Our starting design is a 91-residue minibinder that lays a four-stranded sheet across the helices of its target, an OTU domain-containing protein from an unclassified Ascovirus. Every structure and binding effect here is inferred by computation rather than observed.

The target's sequence: MSKETIIKVIGDGSCLFRTLSILLTNSTNDKYHKVIRDRIILYIVKNWSEFQTMTHDKNGDNYMSPMEYALEMKDVKCMGGIAEIVAASRIYPFKFVVIRNGETYVSTTNDDCPLRKILFTGNDLTNGHFDAILNNTDESTHSYFFSPYQRIMNNKNTVH

The starting binder: MSIEEKLKELAEKLRKEFGDVEIDSAETDDGSFFVSIVIDDDDDDDDSNFFLMMSPDGNVIMIRVFTKDNEKVKELVKEFIKELEELLKKQ

Here is the predicted structure of the unmutated complex.
């Protein structure tokens, strides 16, 4: 029988990226949040035409350019959102499901990948928060499971 | 020498000093340039990473370094930035 445990994450603007660190390592380790943020920023700017319409600035508008996006998002106090979750699903071999108010809010399309759950709480976009949901049936971390975009591209998509 | 060749040179210099290094880059349609460098330390210590953004005219907009005040990394990155700025201005 599966058992889910919520791992609380500090609310410092990096909570999505700390949550991703916990989920990717299948542990309470949130220290990789800086690396994950930077990898996600690079992935999004590299694929800007796909991601621009998913990005949202403080006013809820799409960013106008990859430079504007990166300047804002590189700040460790800048919250990530849906664009960053989708990008994470492209970089790392997991299906991410965001739970909000007990319901699925976002579900990425990686149907044949192991599932990882993110808890989103809050009533106000300025006060929203992400926490990790670990499942006791998830496999142990293979040391630290970290598959940088460059390694994925070299191994599967860029070799001809 | 191309930007990719310069990136490979930087990666090799960093690998000689630090072991596992991953480097990736992107150039956007408007000519902005982005570089991410991750120094992957298998120990429990924080990974070191570097993120660079350059405007289309070759000016460095931002450098962010998350490392334990490693002066050799800073020096190699400064050297790389200078070479990259020269390459971009030659266009």
């Amino acid at each position: 029988m599966s058992k889910e445990t919520i791992i609380k994450v500090i609310g410092d603007g990096s909570c999505l990226f700390r949550t991703l660190s916990i989920l990717l390592t299948n542990s309470t380790n949130d220290k990789y949040h800086k690396v994950i943020r930077d990898r996600i920023i690079l992935y999004i700017v590299k694929n800007w035409s796909e991601f621009q319409t998913m990005t949202h600035d403080k006013n809820g508008d799409n960013y106008m350019s990859p430079m504007e996006y990166a300047l804002e998002m590189k700040d460790v106090k800048c919250m990530g959102g849906i664009a960053e979750i989708v990008a994470a699903s492209r970089i790392y071999p997991f299906k991410f499901v965001v739970i909000r108010n007990g319901e699925t809010y976002v579900s990425t399309t990686n149907d044949d990948c192991p599932l990882r759950k993110i808890l989103f709480t809050g009533n106000d976009l300025t006060n929203g928060h992400f926490d990790a949901i670990l499942n006791n049936t998830d496999e142990s971390t293979h040391s630290y499971f970290f598959s940088p975009y460059q390694r994925i591209m070299n191994n599967k998509n860029t070799v001809h | 020498m191309s930007i990719e060749e310069k990136l490979k040179e930087l990666a090799e210099k960093l690998r000689k000093e630090f072991g596992d290094v991953e480097i990736d880059s992107a150039e956007t349609d408007d000519g902005s340039f982005f570089v991410s460098i991750v120094i992957d330390d298998d120990d429990d210590d924080d990974d070191s990473n570097f993120f660079l953004m350059m405007s289309p005219d070759g000016n460095v907009i931002m450098i962010r370094v998350f490392t334990k005040d490693n002066e050799k990394v800073k020096e190699l990155v400064k050297e790389f930035i200078k070479e990259l700025e020269e390459l971009l201005k030659k266009q």

The binder's F34, M53 and I61 cover a nonpolar patch made of target V45, P66, M67, A70 and L71, while its F51 rests on target D38, I41 and L42. Around them are salt bridges: binder E22 to target R39, binder D24 to target K46, and binder R64 to target D38. Every mutation is in the binder, and we compare each mutant with the best design so far, the incumbent.

We begin with T28A, and this mutant is predicted to bind far better. Position 28, on the first strand, touches target P66 as either threonine or alanine, but the binder shifts. Its A26 moves from target K46 to L42, its S36 gains a hydrogen bond to target D38, and its D24 gives up the salt bridge. The smaller side chain plausibly lets the sheet settle into a better fit. This becomes the incumbent.

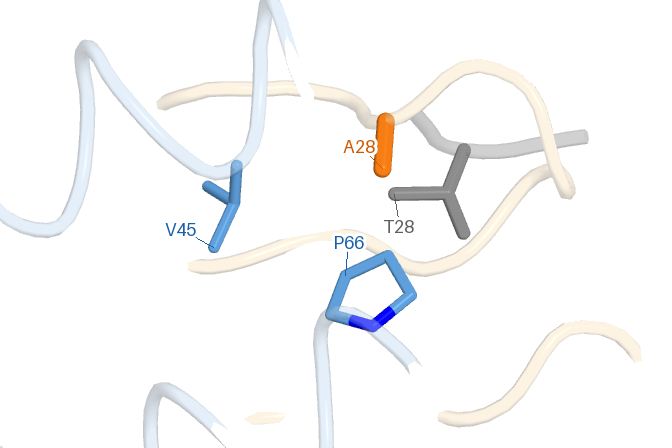
T28A beside target V45 and P66, with the old side chain gray, the new one orange and the target's residues blue. These views use one predicted model apiece and draw its polar contacts as dashes; a bond that most other predictions lack is treated as absent in the text.

If the binder now acquires D30W and D40E, the complex is expected to be far less stable. Both sit in loops, D30 against target P66 and D40 just grazing target Y149. The mutant cannot be placed reliably, so we have no new contacts to read. Tryptophan may be too bulky here, though either mutation could be responsible.

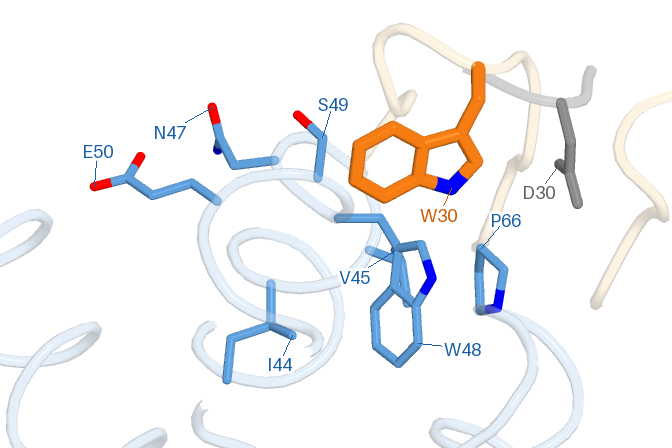
D30W laid onto the earlier design's pose, among target residues including V45, W48 and P66.

For E27N with M53L, the computed verdict is strongly detrimental. Position 27 only brushes the target before and after. On the third strand, M53 spans target M67, A70 and L71, whereas leucine misses A70, and the binder shifts. A branched side chain may follow this surface less well than flexible methionine.

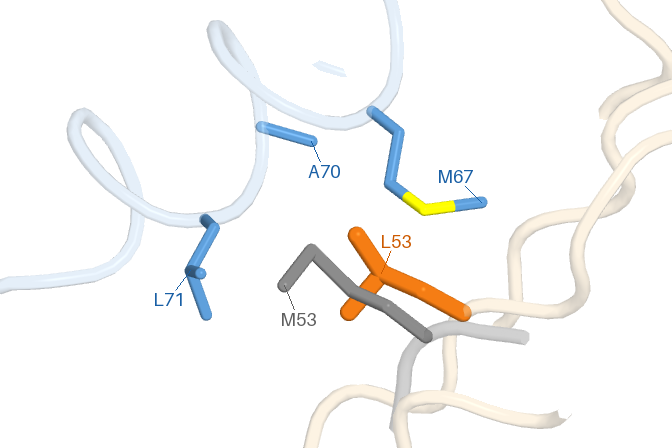
M53L facing target M67, A70 and L71.

Now E22R with D47V, versus the incumbent: the mutant is predicted to bind more weakly. As the binder moves, position 22 leaves target Y149 for a backbone hydrogen bond and packing with target F146. In the loop, D47 hydrogen-bonds through backbone to target K34, while valine instead leans on target Y32. The new contacts apparently fail to repay what is lost.

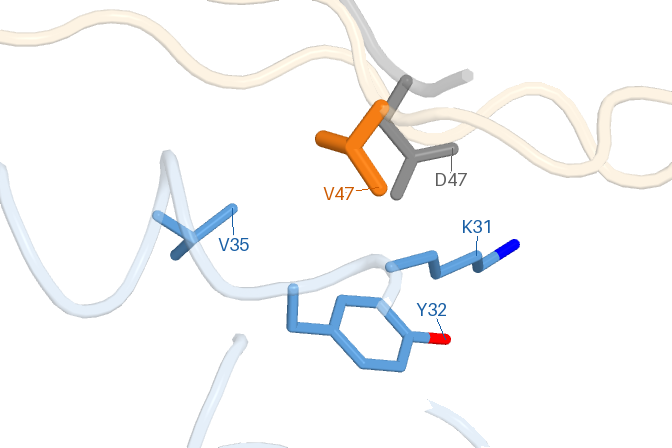
D47V near target K31, Y32 and V35, with the old binder laid onto the new pose.

Here's the story with A26L and D45N: modelled binding is far worse. In the incumbent, A26 sits against target L42, and loop residue D45 has a backbone hydrogen bond to target K34. No dependable arrangement emerges for the mutant. One reading is that leucine needs more room than there is between the first strand and the target's helix.

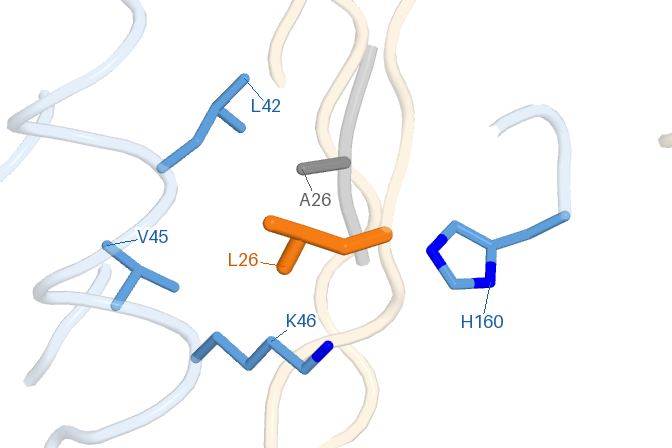
A26L with target L42, V45, K46 and H160.

Give the binder D24M and S32V, and we expect a less stable complex. Position 24 moves from target L42 to R39, and position 32, on the second strand, loses its hold on target M67. In the shifted binder, F34 also leaves target M67, and M53 leaves target A70. Adding nonpolar side chains seems here to unsettle the existing nonpolar packing.

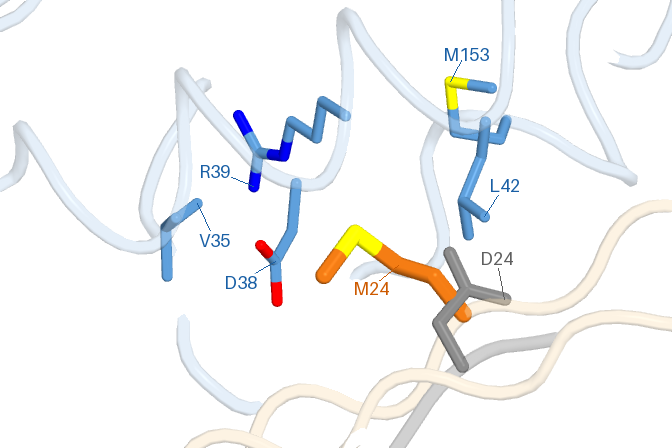
D24M among target residues including D38, R39 and L42.

Take S25I alone, and the predicted effect is detrimental. This first-strand serine hardly reaches target L42. Isoleucine finds target V159, near the end of the chain, while binder D47 loses its hydrogen bond to target K34. A contact with a possibly mobile tail may be worth little.

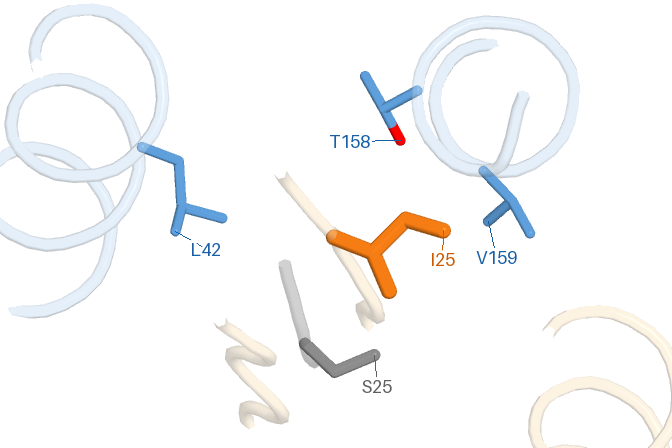
S25I with target L42, T158 and V159.

Set D24E with D29P against the incumbent, and the mutant is predicted to bind more tightly. Glutamate keeps both the negative charge and the contact with target L42. In the loop after the first strand, D29 only skims target K46 and S49, but proline lies against target W48. Binder D20 and E22 also engage target F146. Proline rings pack well on aromatics and stiffen loops, which could explain the gain, although we cannot separate the two mutations. Both are carried forward.

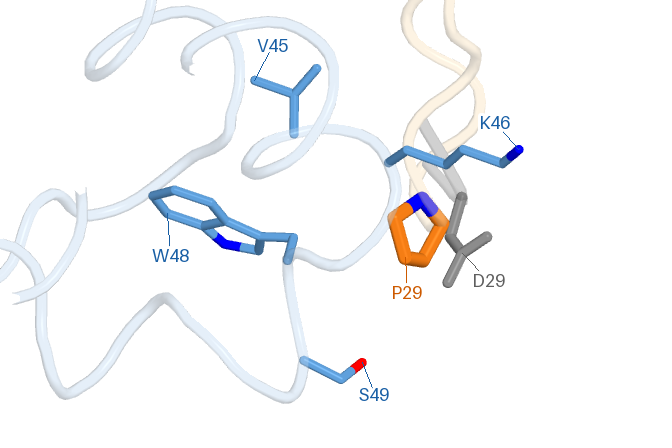
D29P with target V45, K46, W48 and S49.

With K8E and E22L, predicted binding is about the same. Position 8, in the first helix, makes no lasting contact either way. E22 has a salt bridge to target R39 and a hydrogen bond to the backbone of target F146. Leucine gives up both and packs against target Y149, while the binder shifts and its E24 meets target R39. These exchanges may roughly cancel, and the incumbent stays.

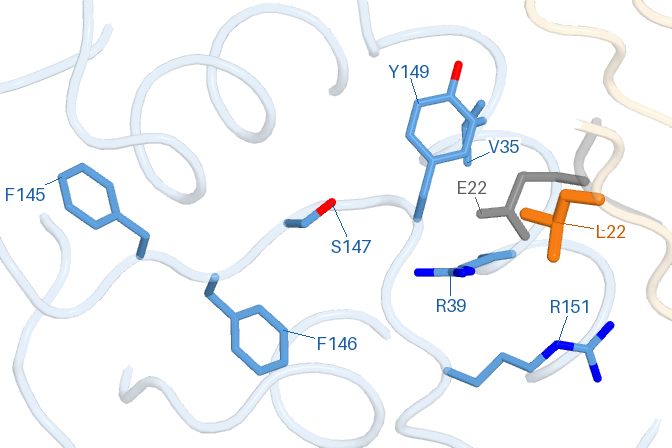
E22L among target residues including R39, F146 and Y149.

Suppose the binder takes on D30L and N49D: the modelled complex is far less stable. D30 rests on target P66, and N49, on the third strand, hydrogen-bonds to target D38 and K74. The mutant's position is uncertain, but an aspartate at 49 would face the negative charge of target D38, so repulsion is a reasonable guess. Losing binder D30 may matter too.

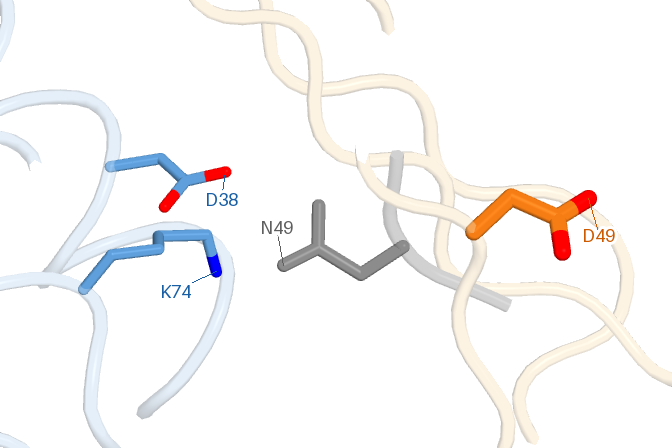
N49D laid onto the earlier design's pose, beside target D38 and K74.

On V65D, the computed verdict is inconsequential. This fourth-strand valine has no consistent partner on the target, and aspartate only grazes target K34, forming no salt bridge. Binder E22 loses its hydrogen bond to target F146 at little apparent cost. We keep the valine.

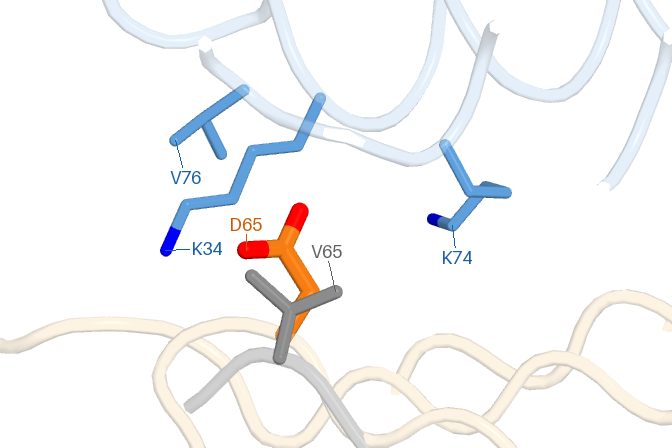
V65D with target K34, K74 and V76.

So, D44T versus the incumbent: they are predicted to bind about equally. The aspartate, in an acidic loop, scarcely touches target K31, and threonine has no lasting contact at all. There seems to be little here to lose, and the incumbent stands.

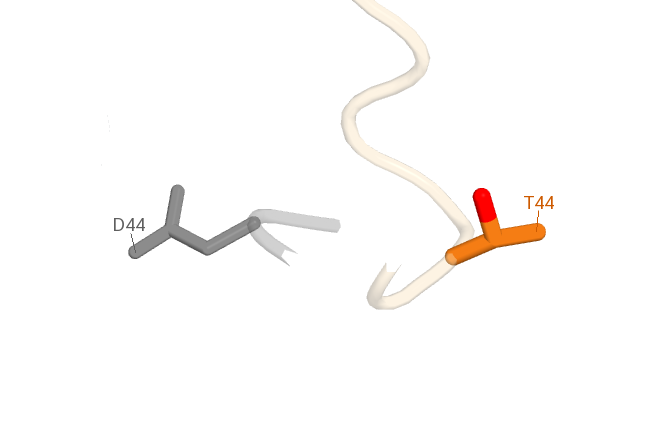
D44T, with the old binder laid onto the new pose and no target residue close enough to draw.

Here's the deal with I23M and A26S: this mutant is predicted to bind better. Position 23 stays out of the interface. Serine 26 keeps alanine's packing on target L42 and adds a hydrogen bond to that residue's backbone. Elsewhere, binder M62 replaces binder M53 on target M67, and binder F51 sheds some packing. A small hydroxyl that fits where leucine perhaps could not is an appealing explanation, but I23M may contribute. The incumbent takes both.

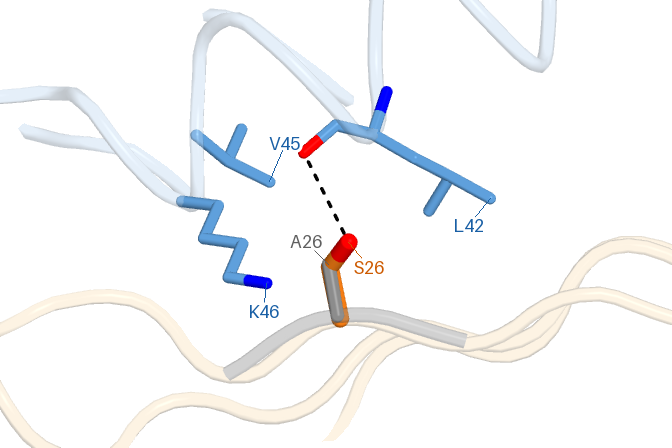
A26S with target L42, V45 and K46.

If we add M53I and I63F, the complex is expected to be less stable. Isoleucine 53 keeps methionine's contacts with target A70 and L71 and also reaches target M67, which binder M62 now leaves. Position 63 has no steady contact before or after. The contacts don't really explain this loss, though once again a branched residue has replaced M53.

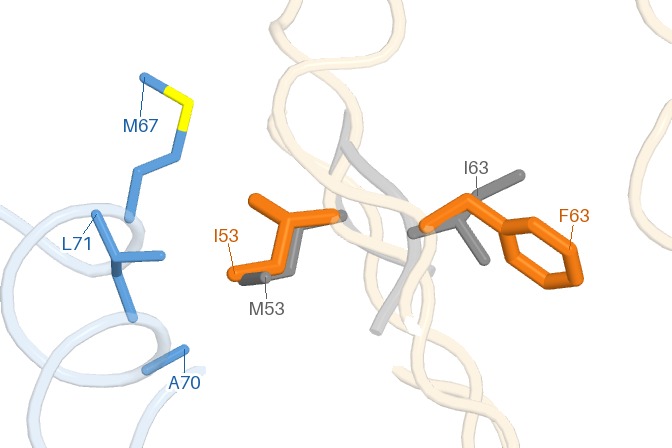
M53I and I63F with target M67, A70 and L71.

For R15I with M54K, the prediction comes out detrimental. In the helix, position 15 loses its faint touch on target Y149, while position 54 only brushes target M67 either way. Binder E22 and D40 stop packing on target F146, and the contacts around target M67 are reshuffled, so the harm is probably indirect.

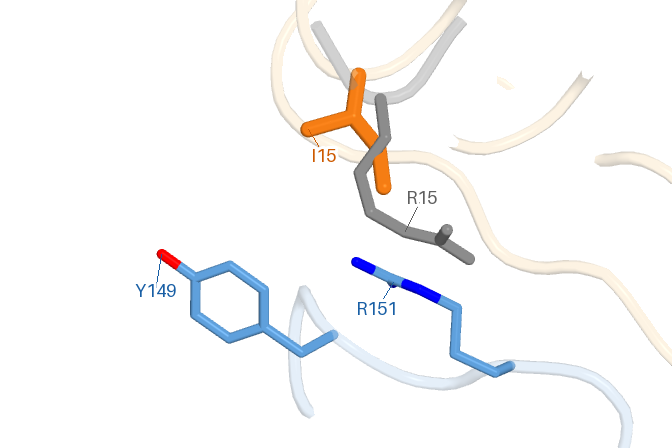
R15I with target Y149 and R151.

Compare S25A plus V38W with the incumbent, and modelled binding is about level. Alanine 25, like serine, just skims target L42. On the second strand, V38 touches target V35 and F146, and tryptophan keeps only the former. The extra bulk seems to be tolerated without buying anything, and neither mutation is kept.

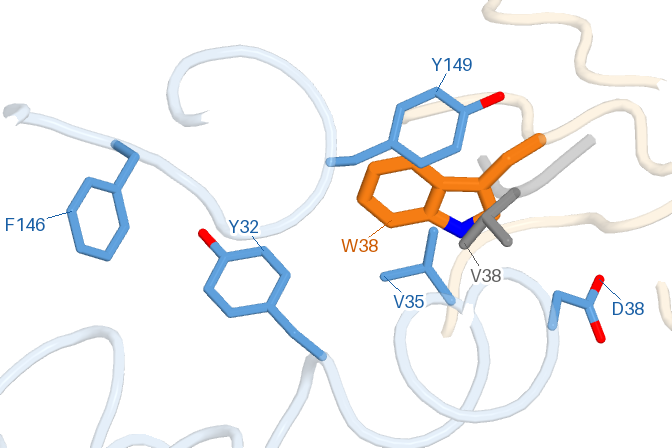
V38W among target residues including V35, D38 and F146.

With S36Y and N49Q, the mutant is predicted to bind far worse. Binder S36 and N49, on neighboring strands, both hydrogen-bond to target D38, and N49 also bonds to target K74. The mutant finds no reliable placement. Tyrosine and glutamine can both make hydrogen bonds, but they are longer and probably overshoot a site suited to short side chains.

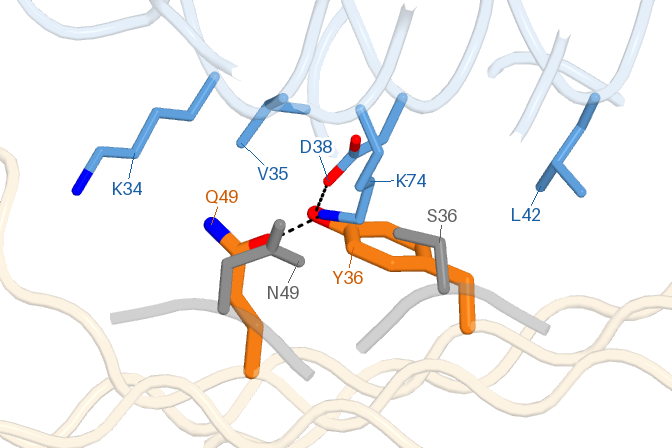
S36Y and N49Q with target K34, V35, D38, L42 and K74.

That leaves the design carrying I23M, D24E, A26S, T28A and D29P as the best overall. Its interface is modelled with confidence, and it is predicted to bind far better than the start.

Its sequence: MSIEEKLKELAEKLRKEFGDVEMESSEAPDGSFFVSIVIDDDDDDDDSNFFLMMSPDGNVIMIRVFTKDNEKVKELVKEFIKELEELLKKQ

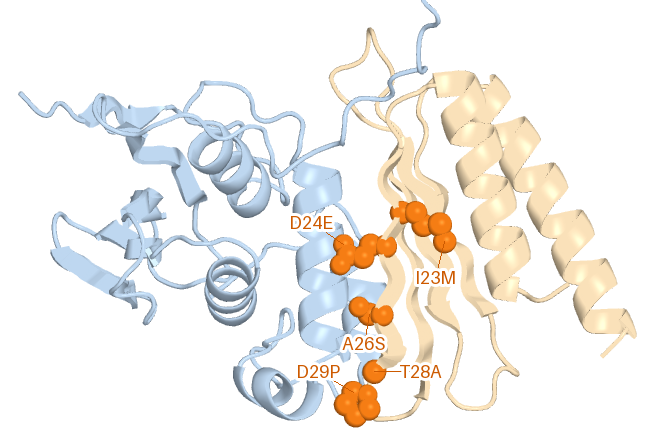
The whole final complex, target pale blue and binder pale orange, with side chains that differ from the start as orange spheres.

So what does this target want? The predictions favor a sheet with small side chains where its first strand meets target L42, V45 and P66: alanine at binder position 28, the only gain traced to a single mutation, and serine at 26. They favor binder E24 on target L42 together with binder P29 on target W48. The binder's F34, M53 and M62 cover the nonpolar patch around target M67, A70 and L71, and its F51 lies on target D38, L42 and K74. Its short, polar S36 and N49 supply hydrogen bonds to target D38. Binder E22 engages target R39 and F146, though it appears replaceable, as do binder positions 38, 44 and 65.

The predictions argue against isoleucine at binder position 25. With the caution that the rest come from paired mutations, they also discourage bulk at 26 and 36, large nonpolar residues at 30, an acidic or longer side chain at 49, and branched replacements for M53. On this surface, they favor a close fit over added hydrophobic bulk.